Biochemist: The site on TrmB, a sugar-specific transcriptional regulator from Methanosarcinaceae, combines helices rich in glutamate and arginine with a short strand and loops bearing hydrophobic side chains. How does a nanobody accommodate both kinds of charge and the greasy surface between them?

The target: MQKENAEILDEQSKQIIELLQNLGVSRTEAISIACLSCGKEITSHDIEQASGMRQPEVSIAMRPLRERGWIEERNEKKNSDKGRPVKYYKLIVPLRDIIETFEEEIRQRNKEMEETLRHLKDLKKL

The starting nanobody: EVQLLESGGGLVQPGGSLRLSCAASGFPIIFYAMSWVRQAPGKGPEWVSGIIGPRGNTYYADSVKGRFTISRDNSKNTLYLQMNSLRAEDTAVYYCARTTGSLDGDNVLILYRGQGTLVTVSS

Co-folded model of the target and the binder:
Amino acid sequence: MQKENAEILDEQSKQIIELLQNLGVSRTEAISIACLSCGKEITSHDIEQASGMRQPEVSIAMRPLRERGWIEERNEKKNSDKGRPVKYYKLIVPLRDIIETFEEEIRQRNKEMEETLRHLKDLKKL
Amino acid sequence: EVQLLESGGGLVQPGGSLRLSCAASGFPIIFYAMSWVRQAPGKGPEWVSGIIGPRGNTYYADSVKGRFTISRDNSKNTLYLQMNSLRAEDTAVYYCARTTGSLDGDNVLILYRGQGTLVTVSS
């Protein structure tokens, strides 16, 4: 159908999205990370075109990335007389660092779960 | 519940040094962008420095580059600001903050902050 959409989310990007989802990342967040992993500044429209997400869905997907401090955002007021600024996003933490964050979160969660199990085993008559 | 508790402020002469500390609880600081933000009397907040990502990449406002060093100890869940070559214009309340991401302070939003610690640089 659309030739340019296939080039933005190539086969490796599809694998990244699936693997992030297996780690518990939401589909929309995983797609957004994959789109931004090029390291370049892109628009919300570019993400919509590459992913098929609508603009409200893109905005929601960016919230966890923003709250982590992983993206920069800016508005560009081209033809601001129309009241419609262009929203730009850039990933400021490389994908490898995002993956390391997820890895460390998993390790900490597993450590907490193991401690919880050990405490349960230490309870009387268990 | 997120809590941030700053300490280490005080009175220091120009050219002196101070080290600020921030004990964080309720979240692991390694997973979030952390910043120091300061507010001089009668002025708005000014982003000073940030540390982002698991590798701990650091960023500084131009006004403090080369004089201030942000760091963290992830095992103690503690953020630091080493301030050297202090000047009168560094006088402010310094806040430890969890913020949105910024490499230069533009459009940074404070999501959580502590009560602050006062730094006074005076004769």
């Amino acid at each position: 159908m659309q030739k340019e959409n296939a080039e933005i989310l190539d086969e490796q990007s599809k694998q990244i999205i699936e693997l992030l989802q297996n780690l518990g990342v939401s589909r929309t967040e995983a797609i957004s990370i994959a789109c931004l992993s090029c390291g370049k500044e892109i628009t919300s429209h570019d993400i919509e075109q590459a992913s098929g997400m609508r603009q409200p869905e893109v905005s929601i997907a960016m919230r966890p990335l923003r709250e982590r401090g992983w993206i920069e955002e800016r508005n560009e007021k081209k033809n601001s007389d129309k009241g419609r600024p262009v929203k730009y996003y850039k990933l400021i933490v490389p994908l490898r660092d995002i993956i390391e964050t997820f890895e460390e979160e998993i390790r900490q969660r597993n450590k907490e779960m193991e401690e919880t199990l050990r405490h349960l085993k230490d309870l009387k008559k268990l | 519940e997120v809590q941030l508790l700053e300490s280490g402020g005080g009175l220091v002469q120009p050219g002196g040094s101070l080290r600020l500390s921030c004990a964080a609880s309720g979240f692991p600081i390694i997973f979030y962008a952390m910043s120091w933000v300061r507010q001089a009397p009668g002025k708005g907040p000014e982003w000073v420095s940030g540390i982002i990502g698991p590798r701990g990449n650091t960023y500084y406002a131009d006004s403090v580059k080369g004089r201030f060093t942000i760091s963290r100890d992830n095992s103690k869940n503690t953020l630091y600001l080493q301030m050297n070559s202090l000047r009168a214009e560094d006088t402010a309340v310094y806040y430890c903050a969890r913020t949105t991401g910024s490499l230069d302070g533009d459009n940074v939003l404070i999501l959580y902050r502590g009560q602050g610690t006062l730094v006074t640089v005076s004769s």

Structural biologist: We can compare variants, each made from the running best, which is replaced only when a step improves on it. All structures and binding effects here are computed predictions, not laboratory measurements. Numbering is sequential along each chain and follows no antibody scheme.

Initially, the binder's CDR1 loop lies against target Arg68, Gly69 and the helix from Thr101 to Gln108. CDR2 meets target Asp97 and Glu100, while CDR3 reaches target Arg66, Glu67, Glu72 and Ile92.

Biochemist: Would the binder edits Tyr32Asp and Gly101Thr hurt how it sticks to the target?

Structural biologist: Yes, they're predicted to hurt badly. In the starting design, Tyr32 rests against target Arg68, and Gly101 grazes target Arg66, Gly69, Ile71, Glu72 and Ile92. The variant has no reliable placement. Losing the ring or crowding the space around glycine could each be responsible.

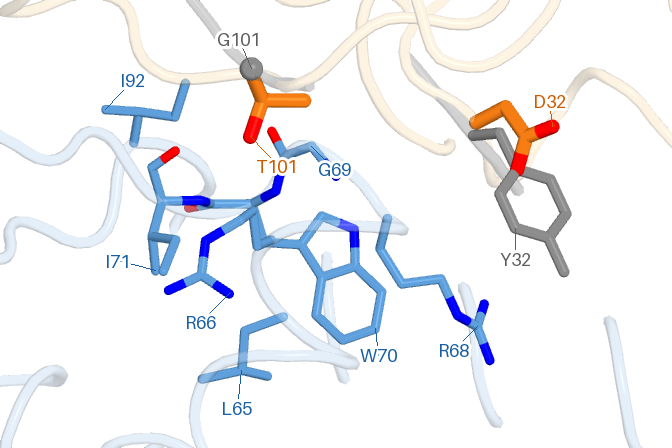
Gly101Thr and Tyr32Asp laid onto the earlier pose near target Arg66, Arg68 and Ile92, with old side chains gray, new ones orange and target residues blue. Throughout, dashed lines are the polar contacts of just the one model drawn; the text counts only contacts that most of the models share.

Biochemist: After Arg55Tyr, how well does the nanobody bind?

Structural biologist: Probably far less well than before. Arg55, in CDR2, forms salt bridges with target Asp97 and Glu100, despite the like charge of target Arg96 nearby. With tyrosine, no convincing complex emerges, plausibly because a neutral ring cannot replace that charge pairing.

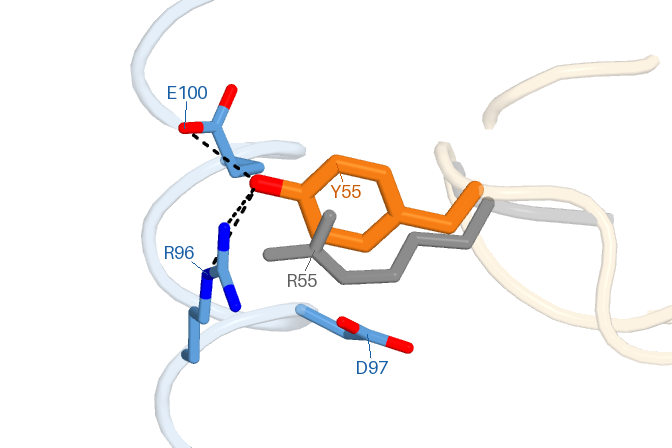
Arg55Tyr beside target Arg96, Asp97 and Glu100.

Biochemist: Is binding worse or better with Arg55Thr?

Structural biologist: Much worse, by prediction. Threonine can hydrogen bond, but it is uncharged and probably too short to span target Asp97 and Glu100 as arginine does. Its own contacts are uncertain because the binder finds no clear position.

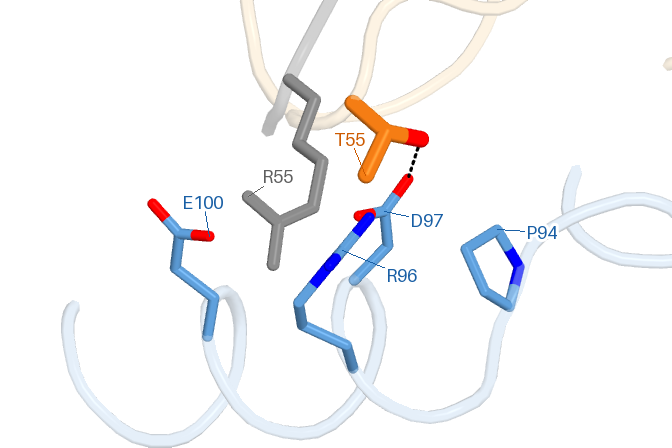
Arg55Thr with target Pro94, Arg96, Asp97 and Glu100.

Biochemist: Would you expect Tyr32Leu with Ala33Asp to loosen the binder's hold?

Structural biologist: Yes, I'd expect it to loosen greatly. Beside Tyr32 in CDR1, Ala33 makes a backbone-to-backbone hydrogen bond with target Arg68 and sits against target Gly69. So close an approach may leave little room or water for a carboxylate. However, the aromatic ring goes too, and the resulting structure is too uncertain to assign blame.

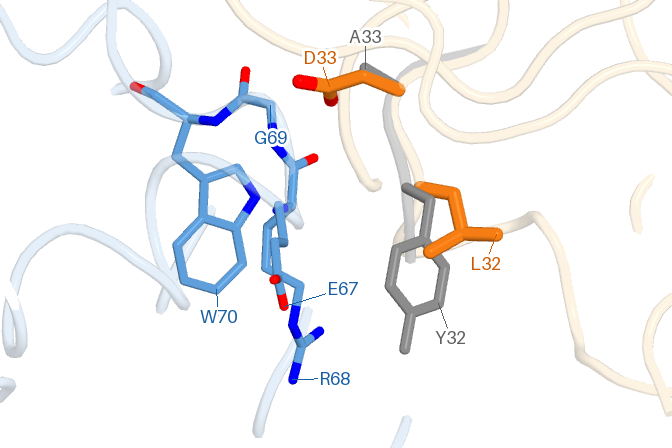
Ala33Asp and Tyr32Leu laid onto the earlier pose, near target Glu67, Arg68 and Gly69.

Biochemist: Would Leu103Tyr hurt binding?

Structural biologist: Yes, the predicted loss is large. Leu103, in CDR3, contacts target Ile92 and hydrogen bonds through its backbone to target Glu72. The tyrosine variant cannot be placed with confidence; its longer, rigid side chain may fit poorly against the isoleucine.

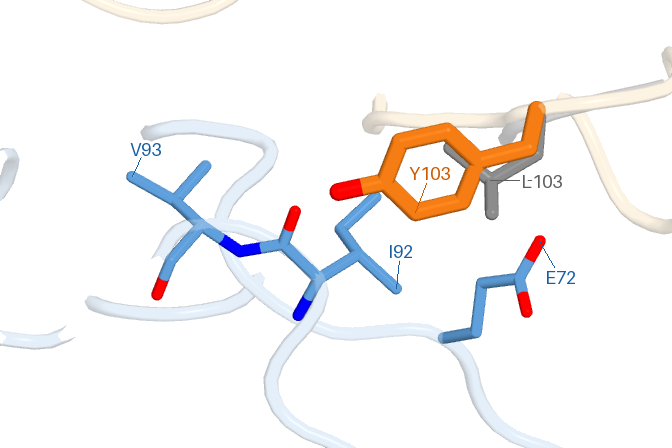
Leu103Tyr laid onto the earlier pose, beside target Glu72, Ile92 and Val93.

Biochemist: How well does it bind after Ile52Lys and Thr99Val?

Structural biologist: Probably much less well. Ile52, in CDR2, brushes target Gly69, Ile92 and Val93, while Thr99, in CDR3, skims target Glu67 and Gly69. No dependable arrangement survives the edits. A charge beside that nonpolar patch may be costly, though losing the threonine hydroxyl could also matter.

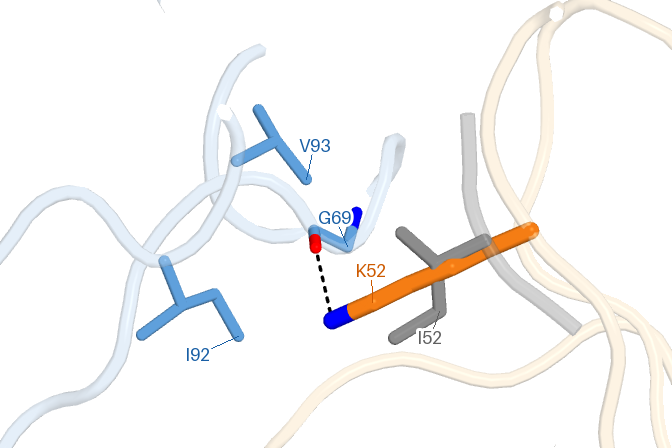
Ile52Lys near target Gly69, Ile92 and Val93.

Biochemist: Is binding worse or better with Arg55Gln and Ser102His?

Structural biologist: Far worse in the prediction, with no settled binding geometry. Glutamine is polar but cannot form arginine's salt bridges. Histidine also adds bulk where Ser102 only lightly touches target Glu72 and Ile92. The lost charge fits the earlier steps, but this pair doesn't isolate it.

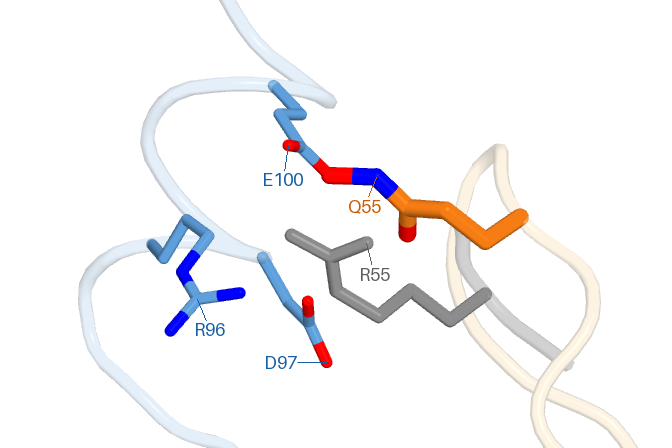
Arg55Gln alongside target Arg96, Asp97 and Glu100.

Biochemist: Would you expect Tyr32Leu with Asp104Asn to loosen the hold?

Structural biologist: Yes, it should loosen markedly. Binder Asp104 lies near target Glu72, so neutralizing it could ease repulsion, yet the variant lacks a credible pose. Any relief may be outweighed by losing the tyrosine against target Arg68, although neither edit appears alone.

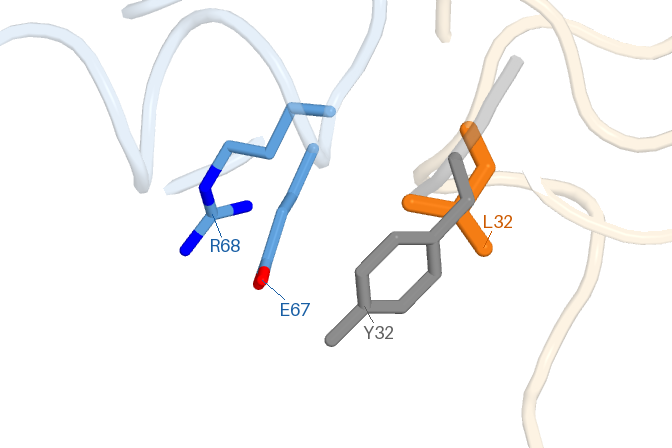
Tyr32Leu next to target Glu67 and Arg68.

Biochemist: Would Thr99Gly and Leu103Asn hurt how it sticks?

Structural biologist: Yes, they're predicted to hurt, though less severely than the preceding edits. Gly99 remains in marginal contact. Asn103 loses leucine's packing against target Ile92 and the backbone hydrogen bond to target Glu72, and merely grazes target Glu72, Glu73 and Arg74.

The binder also shifts. Its Phe31 gains a backbone hydrogen bond to target Arg68, its Ile52 meets target Val93, and its Pro54 moves from target Asp97 to Thr101. Meanwhile, binder Arg55 and Thr100 lose their packing against target Asp97 and Arg66, respectively. The gains apparently don't cover the losses.

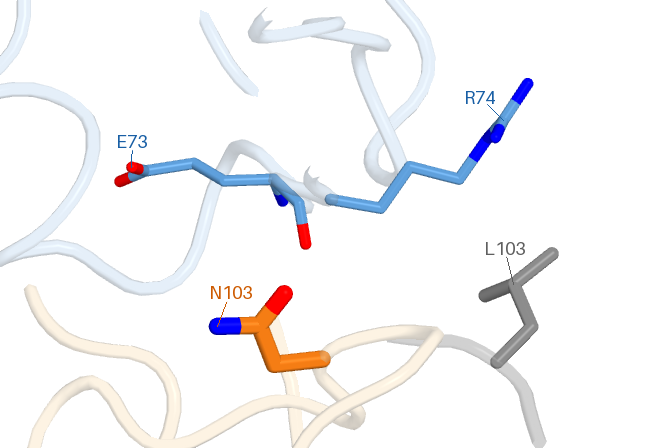
Leu103Asn near target Glu73 and Arg74, with the old binder laid onto the new pose.

Biochemist: After Arg55Glu, how well does it bind?

Structural biologist: Probably far less well, and its position on the target is unresolved. Glutamate might in principle pair with target Arg96, but it would also face target Asp97 and Glu100, arginine's former partners. Attraction likely turns into repulsion.

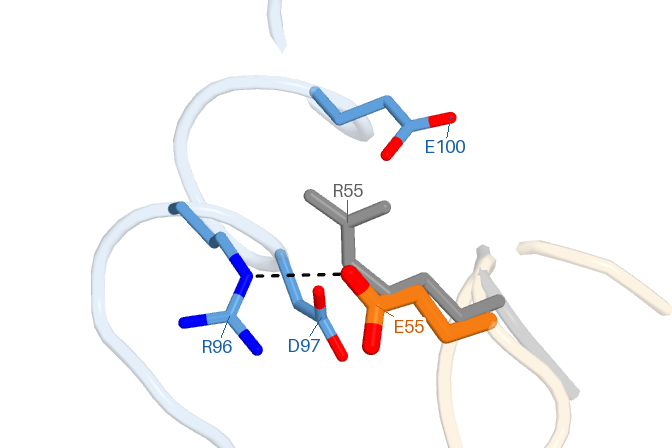
Arg55Glu with target Arg96, Asp97 and Glu100.

Biochemist: Is binding worse or better with Phe31Tyr and Gly101His?

Structural biologist: Much worse, as modelled. Phe31 lies along the target helix at Thr101, Glu104, Glu105 and Gln108, where an added hydroxyl might be awkward. Histidine might equally overfill the space at binder position 101. Without a trustworthy structure or separate edits, both explanations remain open.

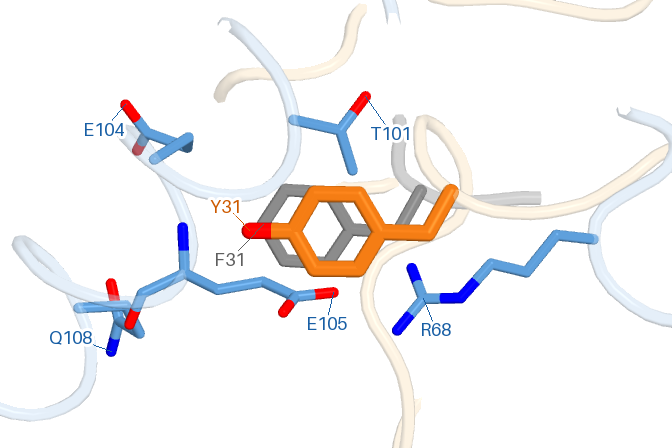
Phe31Tyr among target Arg68, Thr101, Glu104, Glu105 and Gln108.

Biochemist: Would you expect Leu103Phe and Val108Pro to loosen its grip?

Structural biologist: Yes, the expected grip is far weaker, with no well-defined complex. Phenylalanine preserves leucine's hydrophobicity but presents a different shape to target Ile92. Binder Val108 has no consistent target contact, though proline there could distort CDR3 by restricting its backbone.

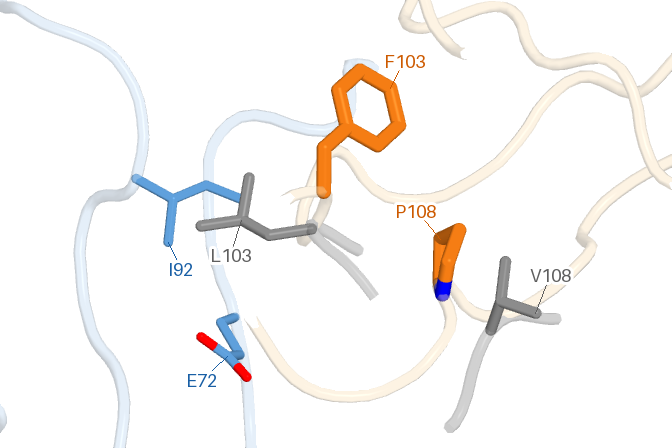
Leu103Phe and Val108Pro, shown with target Glu72 and Ile92.

Biochemist: Would Ile52Arg on its own hurt binding?

Structural biologist: Yes, it's predicted to hurt greatly. Isoleucine makes only glancing contact with target Gly69, Ile92 and Val93, yet arginine leaves the binder without a reliable pose. As with lysine, I'd infer that a long, charged side chain suits this nonpolar patch poorly.

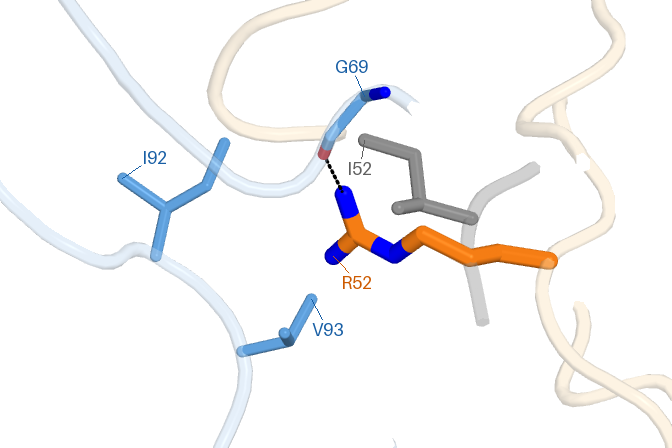
Ile52Arg beside target Gly69, Ile92 and Val93.

Biochemist: How well does it bind after Thr100Val and Leu103Ile?

Structural biologist: Probably much less well than before. Binder Thr100 rests against target Arg66, and valine swaps its hydroxyl for a methyl. Isoleucine moves the branch point of the side chain facing target Ile92. These modest changes leave no convincing placement, and the old contacts don't explain so large an effect.

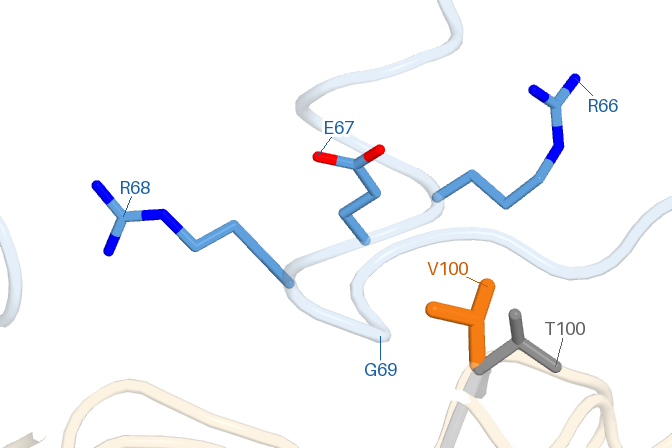
Thr100Val laid onto the earlier pose, near target Arg66, Glu67 and Arg68.

Biochemist: Is binding worse or better with Tyr32Asn and Ser102Arg?

Structural biologist: The prediction is far worse. Arginine could conceivably reach target Glu72, which serine only brushes, but no dependable structure supports that pairing. Asparagine also removes the aromatic surface against target Arg68, which may contribute. The starting design remains the running best.

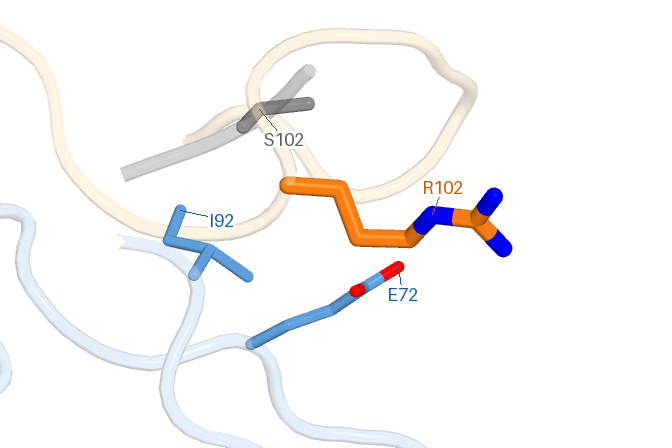
Ser102Arg near target Glu72 and Ile92.

Biochemist: Would you expect Pro54Val and Asp106Arg to loosen the hold?

Structural biologist: No, they should tighten it greatly, and both are carried into the new running best. In CDR2, Pro54 lies against target Asp97, whereas Val54 contacts target Glu100 and Thr101. Valine may let the loop sit more snugly on that helix. Binder position 106 has no persistent target contact before or after, though reversing its charge could favor an acidic surface from a distance. Neither edit can take sole credit.

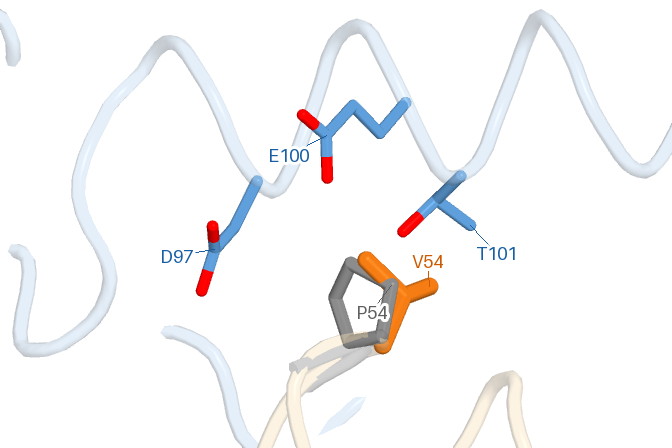
Pro54Val with target Asp97, Glu100 and Thr101.

Biochemist: Would adding Leu111Gln to that design hurt how it sticks?

Structural biologist: No, it should help, actually, and the edit is kept. Leu111, in CDR3, leans on target Glu67. Glutamine preserves that contact and adds a hydrogen bond to the backbone of target Arg66, which plausibly explains the gain.

Elsewhere, binder Ile52 settles against target Val93, binder Asn57 hydrogen bonds to target Asp97, and binder Arg55 shifts its packing from target Asp97 to Glu100. Target Glu72 loses its hydrogen bond with the backbone of binder Leu103, but is also no longer close to the like charge of binder Asp104.

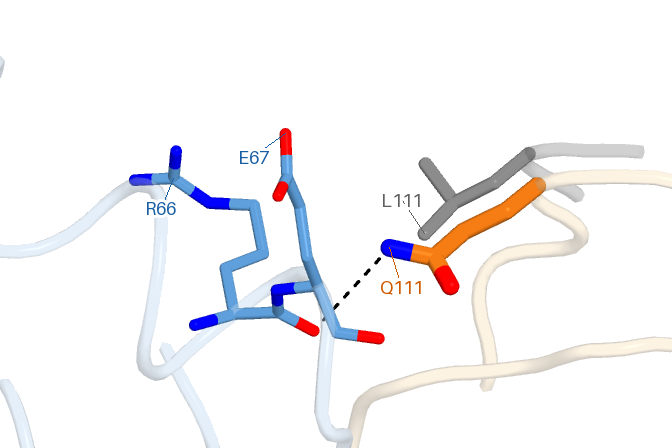
Leu111Gln beside target Arg66 and Glu67.

Biochemist: Which design comes out best overall?

Structural biologist: The one carrying Pro54Val, Asp106Arg and Leu111Gln. It is predicted to bind far better than the start, with a confidently modelled interface.

Its sequence: EVQLLESGGGLVQPGGSLRLSCAASGFPIIFYAMSWVRQAPGKGPEWVSGIIGVRGNTYYADSVKGRFTISRDNSKNTLYLQMNSLRAEDTAVYYCARTTGSLDGRNVLIQYRGQGTLVTVSS

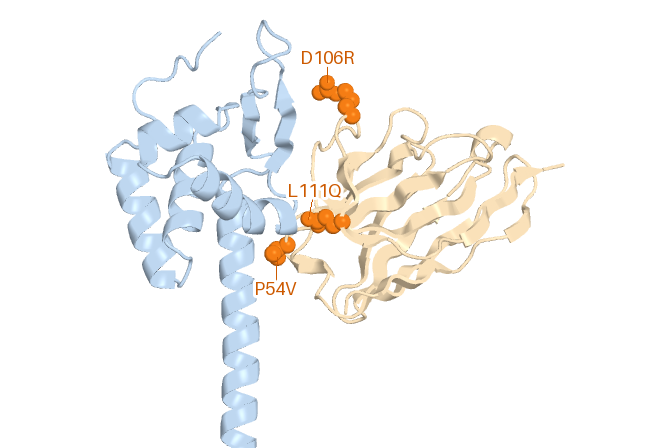
The whole final complex, with the target pale blue, the binder pale orange and side chains that differ from the start as orange spheres.

Biochemist: So what does this target want from a binder?

Structural biologist: The predictions favor a CDR1 with aromatic Phe31 along the target helix, Tyr32 against target Glu67 and Arg68, and small Ala33 where the backbones hydrogen bond. In CDR2, they favor hydrophobic Ile52 and Val54 against target Val93 and Thr101, positive Arg55 paired with target Glu100, and polar Asn57 at target Asp97.

In CDR3, they favor Leu103 against target Ile92 and polar side chains that hydrogen bond to the target's backbone: binder Thr100 to Arg66 and Ile71, binder Asn107 to Glu73, and binder Gln111 to Arg66.

The clearest things to avoid in the binder, judging from single edits, are a neutral or acidic residue at 55, arginine at 52 and tyrosine at 103. Paired edits suggest, less firmly, preserving the ring at 32 and keeping bulk away from Gly101.